A small helical alanine, met by both CDR1 and CDR3 of the starting nanobody, marked this site on a bacterial response regulatory domain-containing protein. Nothing was measured in a laboratory: all structures and outcomes here were computed.

Target sequence: MPKVLLVEDDEMLHGMYTQKFKTQGYEVVSAYNGADGIKLAEAEHPDVILLDVIMPKMDGFVALKKLRKGSTTAKIPVILLTNLGQEEDVRKGRELGADDYFIKANHTPTEVVEKVKALLNK

Starting nanobody: EVKLVESGGGLVQPGGSLRLSCAASGRGYRIFPMGWYRQTPGKQRDLVAGIINPGYTNYGDSVKGRFTISRDNTKNTVYLQMNSLKPEDTAVYYCAAIALSYEYQSLEKYWGQGTQVTVSS

Predicted structure:
């Protein structure tokens, strides 16, 4: 059963993504901030991380940078989910090692699951 | 800017029902999920229910089976049907919406001003 770590501070969106991934056969590990996301990535060994960029205290770019420096987390695929669609932010995410980048409002939870499936089916 | 207008709160006896509604408006925005939170004094807001459309709903554990969220996308209006009300459902209920600003390509969260629901004898 593939395991998704979802790092998203908004409870309403968090629940909707969680429900969709679970109904599609994923185990979901939930974090509501970047620091907990890093701890759970180390503890749970997820197959993919969905990481919100805009979060209190530790933004997702900082969290991504830390994940890429961790010996047990450096290779885990990371998809950035964000409010931001500006080219500079997409480029920053790619420079820091993100595997993909989605603007949340442009994609339904179904579309996000489909992209995760595509990323993992290689 | 997105504006949220709530209605339908009030006083009801235990076991009764209320229907809350919340209309969202905003030129230049796409309204994404809408939902309801509630808050009692001294406590943080708790998610009651959220909806994008009928296939994408979620509920807080304490209201599952008693409350139903629905949405009329033609009016950007969300409804919360609250059945079998209990005194512990007493709270201020806040409509929430997450909206994409087309001009800034950003998601922004908006809150209504709240409507009081009181369940007592």
């Amino acid at each position: 059963m593939p395991k998704v770590l979802l790092v998203e501070d908004d409870e309403m969106l968090h629940g909707m993504y969680t429900q969709k991934f679970k109904t599609q056969g994923y185990e979901v590990v939930s974090a509501y901030n970047g620091a907990d996301g890093i701890k759970l990535a180390e503890a749970e060994h997820p197959d993919v991380i969905l990481l919100d960029v805009i979060m209190p205290k530790m933004d997702g770019f900082v969290a991504l940078k830390k994940l890429r420096k961790g010996s047990t987390t450096a290779k885990i695929p990371v998809i950035l989910l964000t409010n931001l669609g500006q080219e500079e932010d997409v480029r920053k995410g790619r420079e820091l090692g993100a595997d993909d980048y989605f603007i949340k409002a442009n994609h339904t939870p179904t579309e996000v699951v489909e992209k995760v499936k595509a990323l993992l089916n290689k | 800017e997105v504006k949220l207008v709530e209605s339908g709160g009030g006083l009801v006896q235990p076991g009764g029902s209320l229907r809350l509604s919340c209309a969202a408006s905003g030129r230049g925005y796409r309204i994404f999920p809408m939902g309801w939170y509630r808050q009692t004094p001294g406590k943080q807001r708790d998610l009651v229910a959220g909806i994008i459309n009928p296939g994408y709903t979620n509920y807080g554990d304490s209201v599952k089976g008693r409350f139903t969220i629905s949405r009329d996308n033609t009016k950007n209006t969300v409804y919360l049907q609250m059945n079998s009300l209990k005194p512990e459902d007493t709270a201020v209920y806040y409509c929430a919406a997450i909206a994409l600003s087309y001009e800034y390509q950003s998601l922004e969260k908006y809150w209504g001003q709240g409507t009081q629901v009181t369940v007592s004898s």

Numbering is sequential along each chain rather than by an antibody scheme. The alanine was target A105, flanked by the target's N83–Q86 loop. Binder CDR2 lay against the target helix bearing M12 to Q19 and reached target P109 and T110. Each trial altered the parent sequence, meaning the best design up to that point.

Trial 1, I52M/N58V in CDR2, was predicted to be advantageous. Methionine kept isoleucine's packing against target M16 and P109, while valine added target M16 to asparagine's contact with G15. A nonpolar side chain plausibly suited that helix face better, though neither swap was isolated. Both entered the parent sequence.

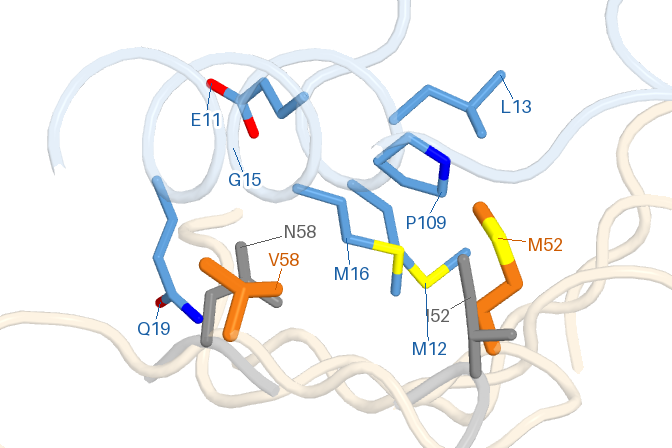
N58V and I52M near target G15, M16 and P109, with old side chains gray, new ones orange and target residues blue. Each close-up shows one of several predicted models, with close polar atoms joined by dashes; the text counts only contacts that most of the models share.

In trial 2, Y56R/I98L gave weaker predicted binding and was dropped. Arginine retained target P109 but lost tyrosine's packing on T108 and hydrogen bond to T110. In CDR3, leucine gave up isoleucine's contact with target M12. Either loss could have mattered.

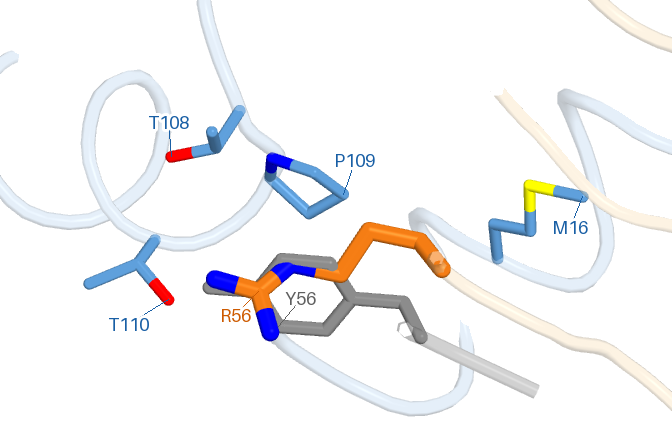
Y56R beside target T108, P109 and T110.

The CDR3 pair L100Y/S106R, in trial 3, was predicted to be tolerated, with little change. Tyrosine rested on target A105, which leucine had only grazed, while position 106 remained peripheral. Backbone hydrogen bonds appeared to target N83 and G85 without evident benefit, and the parent sequence stood.

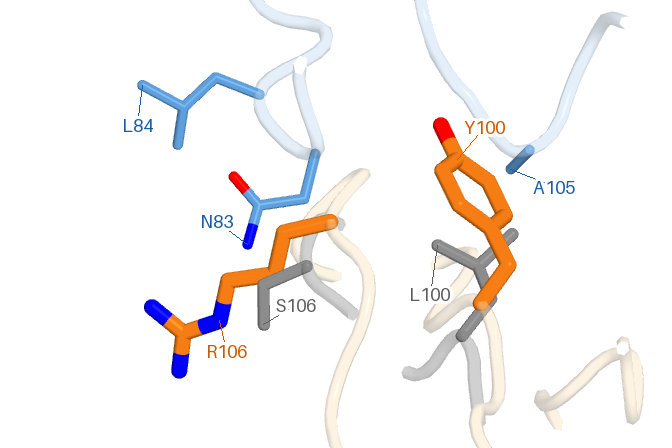
L100Y and S106R with target N83, L84 and A105.

Trial 4 combined T57L/L100W/L107M and outperformed the parent sequence in silico. Tryptophan spanned target I103 and A105, a surface its broad ring may suit. Binder M107 added target A105 and a backbone bond to N83, while neighboring CDR3 backbone bonded to target G85 and Q86. Binder position 57 lost its backbone bond to target Q19. All three swaps were carried forward, their contributions unresolved.

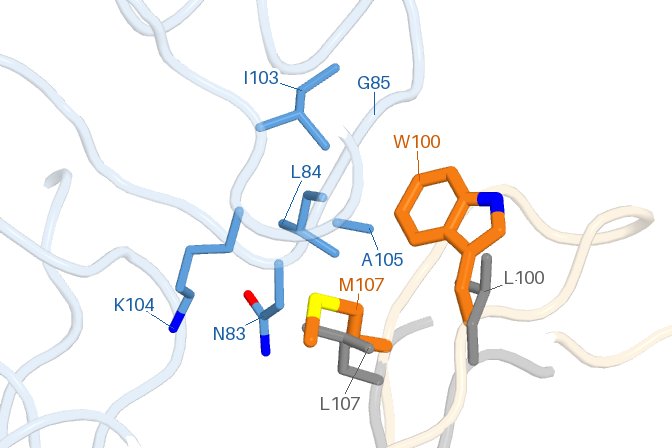
L107M and L100W against target N83, I103, K104 and A105.

F32I/W100E, in trial 5, was predicted to be severely damaging and was discarded. The binder's aromatic rings had together covered target I103, K104 and A105, and the variant could not be reliably placed. Shrinking one side chain and charging the other probably removed important nonpolar packing.

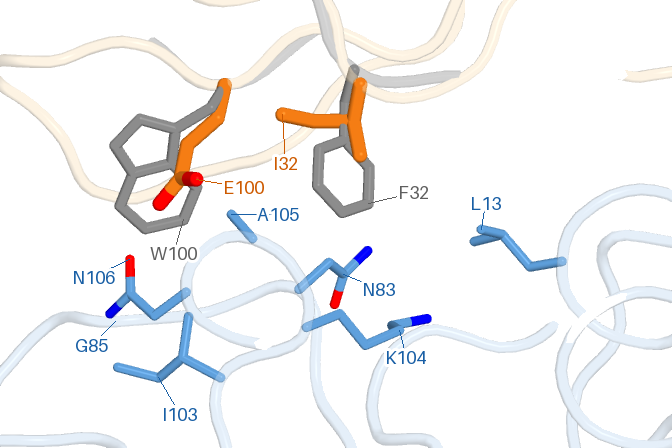
W100E and F32I laid onto the earlier pose, near target I103, K104 and A105.

Trial 6 tested S106R alone, which was expected to enhance affinity and was kept. Like serine, arginine only brushed target N83 and L84, though it also reached I54. Binder P33 regained target L13, and binder L57 bonded through its backbone to target Q19. These contacts did not clearly explain the gain, or its absence in trial 3.

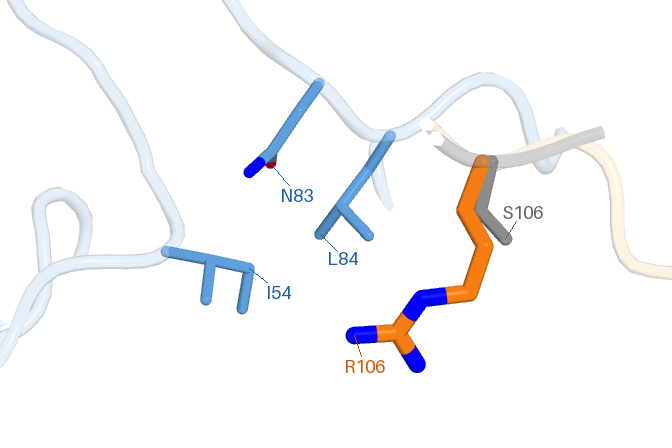
S106R near target I54, N83 and L84.

With M107W, trial 7 was predicted to destabilize the complex greatly. Tryptophan lost methionine's backbone bond to target N83 and packing on K104, and binder R30 and W100 lost contacts too. The ring was probably too bulky to let CDR3 lie close, and methionine stayed.

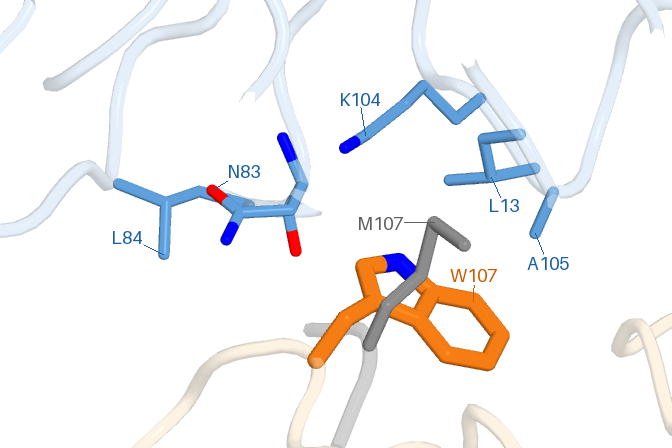
M107W among target N83, K104 and A105.

Trial 8, V58N/W100L/Q105G, underperformed by a wide margin in silico and was set aside. The two reversions surrendered target M16 and I103, while glycine lost the backbone bond to target G85, perhaps by loosening the loop. Binder Y56 and L57 also lost contacts, so no single cause stood out.

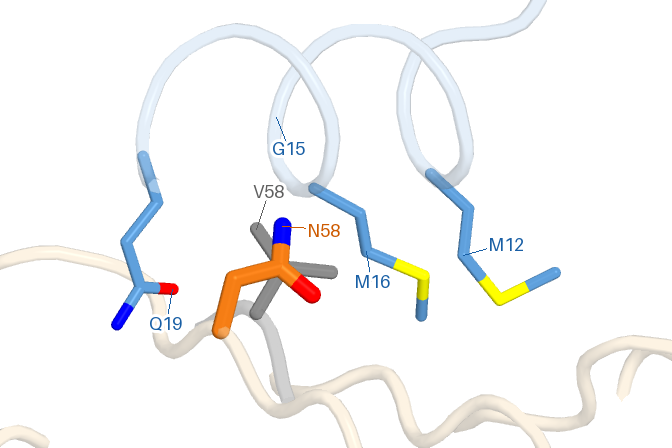
V58N facing target G15, M16 and Q19.

Y104F, in trial 9, left predicted binding essentially unchanged and was not adopted. Both residues bonded to target Q86 through their backbone, which suggested that the tyrosine hydroxyl was dispensable.

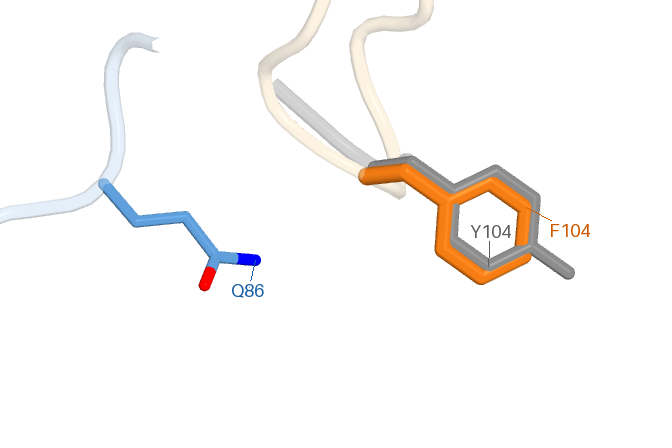
Y104F beside target Q86.

In trial 10, R30Q/Q105Y was expected to reduce affinity. The shorter glutamine lost arginine's hydrogen bond to the backbone of target A105. Tyrosine preserved the backbone bond to target G85 and added packing there, making the CDR1 swap the likelier cause. Neither was kept.

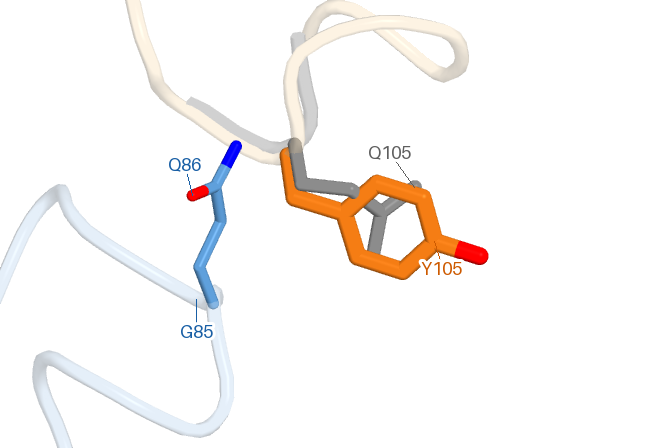
Q105Y alongside target G85 and Q86.

Trial 11 made Y56R alone, and predicted binding was far weaker. Tyrosine had lain against target M16, T108 and P109 and hydrogen-bonded to T110, whereas arginine yielded no dependable binding arrangement. A flexible, charged chain apparently could not replace the ring and hydroxyl, so tyrosine remained.

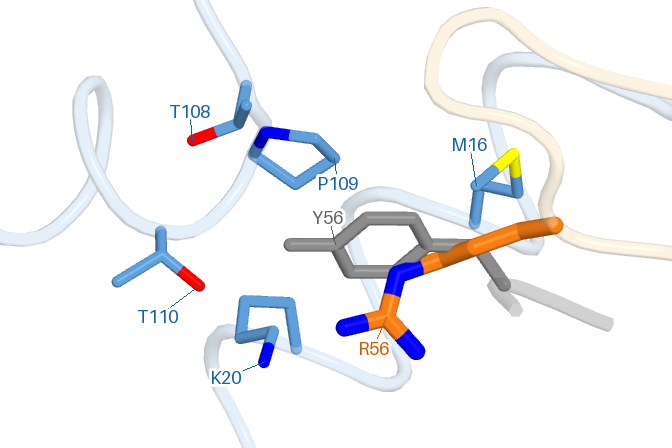
Y56R near target M16, K20, P109 and T110.

Y56K, in trial 12, was predicted to be highly damaging and was rejected. The same tyrosine contacts were at stake, and again no reliable complex emerged. Lysine offered no flat face for target P109, and nearby target K20 may have disfavored another positive charge.

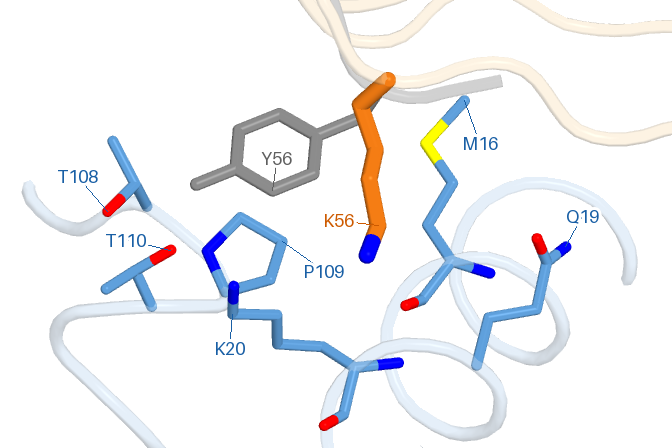
Y56K laid onto the earlier pose, by target K20, P109 and T110.

Trial 13, P33N/G50R, was predicted to destabilize the complex severely and went no further. Binder P33 had sat against target M12 and L13, with binder G50 skimming target M12 and M16. The variant's placement was uncertain, possibly because larger, polar side chains crowded this hydrophobic patch.

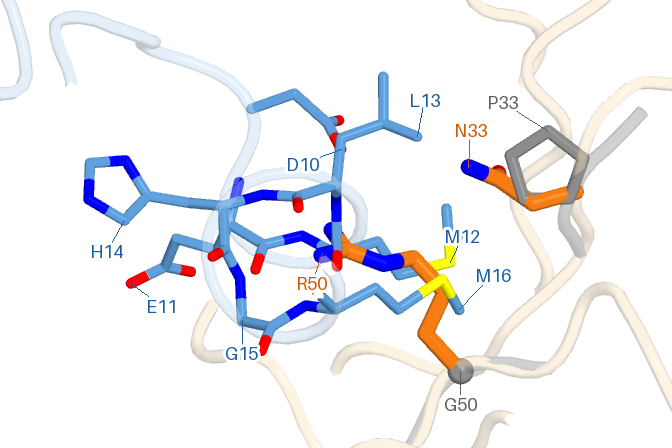
P33N and G50R laid onto the earlier pose, over target M12, L13 and M16.

V58I/I98R/R106N, in trial 14, was expected to reduce affinity sharply. Binder I58 matched valine's contacts, and binder N106 merely grazed target N83. Binder R98 traded packing on target M12 and L13 for a salt bridge to D10, plausibly a poor exchange beside nonpolar residues. The parent sequence was retained.

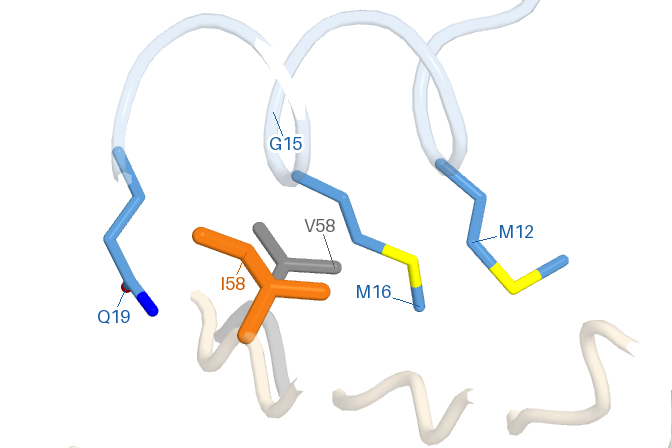
V58I against target G15 and M16.

In trial 15, W100Y/Q105L/M107L underperformed in silico and was dropped. The leucines preserved the backbone bonds to target G85 and N83, and binder L105 added packing on target Q86. Tyrosine reached target A105 but missed I103, hinting that the smaller ring was responsible.

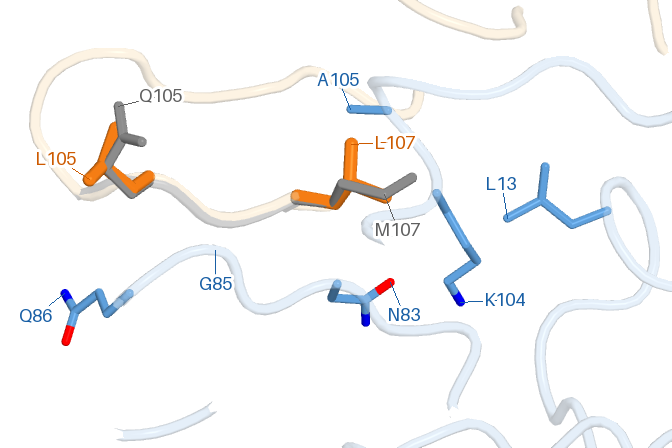
M107L and Q105L along target N83, G85, Q86 and K104.

For Y56R/L57K/V58T, trial 16, predicted binding was much weaker. This CDR2 stretch had linked target G15, M16 and Q19 with T108 to T110, but the more polar version found no trustworthy placement and was discarded. Y56R alone had done likewise, so little could be inferred about its companions.

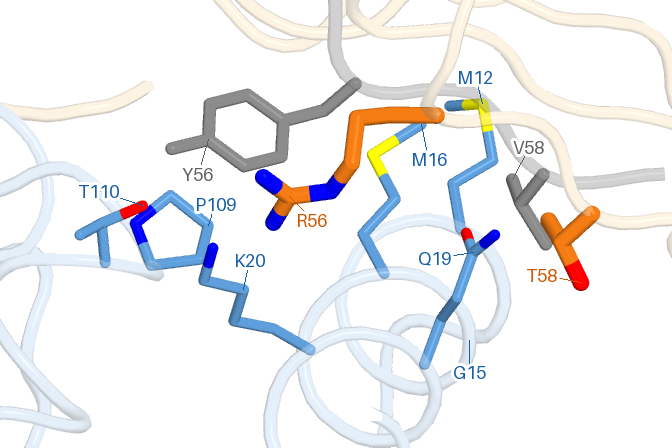
Y56R and V58T near target G15, M16, P109 and T110.

Trial 17, P33A/M107L, was predicted to stabilize the complex and became the parent sequence. Alanine touched target M12 and L13 more lightly than proline, while leucine reproduced methionine's contacts. Binder F32 gained target K104, and binder Y56 lost target M16. Removing proline may have let CDR1 settle differently, but neither swap was tested alone.

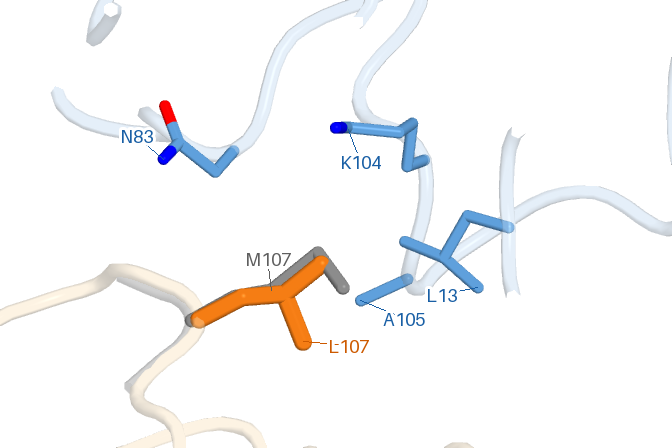
M107L among target N83, K104 and A105.

Y56L, in trial 18, was expected to reduce affinity and was not kept. Leucine packed against target M16 and P109 but lacked tyrosine's contact with T108 and hydrogen bond to T110. Hydrophobic bulk alone seemed insufficient.

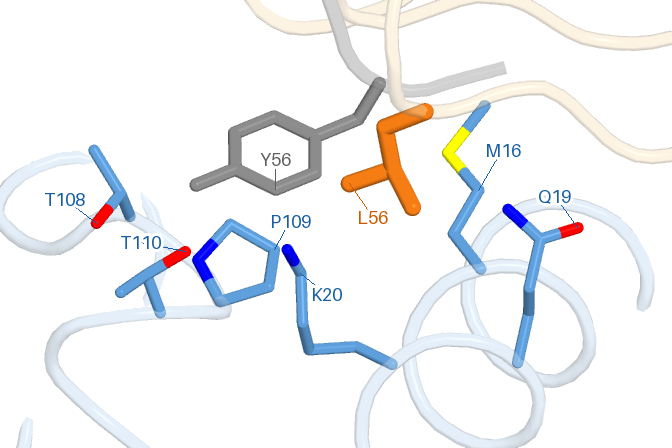
Y56L beside target M16, T108, P109 and T110.

The best design came from trial 17. It carried P33A/I52M/T57L/N58V/L100W/S106R, with binder position 107 back at leucine. Its interface was confidently modelled, and its predicted binding was far stronger than the starting nanobody's.

Final sequence: EVKLVESGGGLVQPGGSLRLSCAASGRGYRIFAMGWYRQTPGKQRDLVAGIMNPGYLVYGDSVKGRFTISRDNTKNTVYLQMNSLKPEDTAVYYCAAIAWSYEYQRLEKYWGQGTQVTVSS

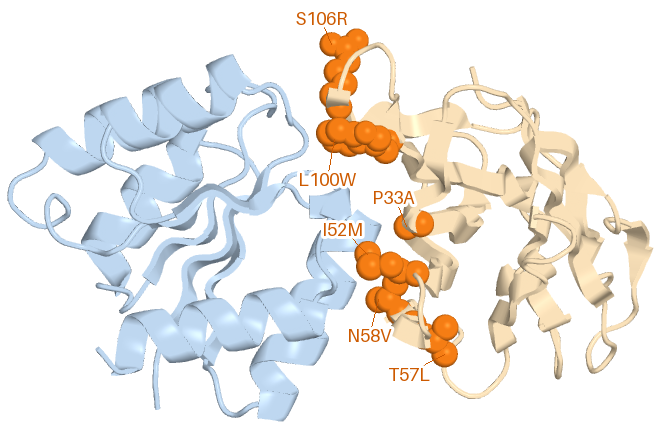
The final complex, with the target pale blue, the binder pale orange and side chains that differ from the start as orange spheres.

The predictions favored nonpolar coverage of this target, edged with hydrogen bonds. In CDR2, that meant tyrosine at 56 against target T108 to T110, with hydrophobic M52 and V58 over target M16. Around target I103 to A105, the preferred designs had aromatic F32 and W100, leucine or methionine at binder position 107, and binder R30 reaching the target backbone. They also kept small residues at binder positions 33 and 50 and isoleucine at 98, near target M12 and L13. CDR3 held target N83, G85 and Q86 largely through its backbone, with arginine preferred to serine at binder position 106 and either tyrosine or phenylalanine accepted at 104.

The clearest things to avoid in the binder were a positive charge at 56 and tryptophan at 107. Combined swaps also argued, less directly, against charge at 98 or 100, larger polar residues at 33 and 50, and glycine at 105.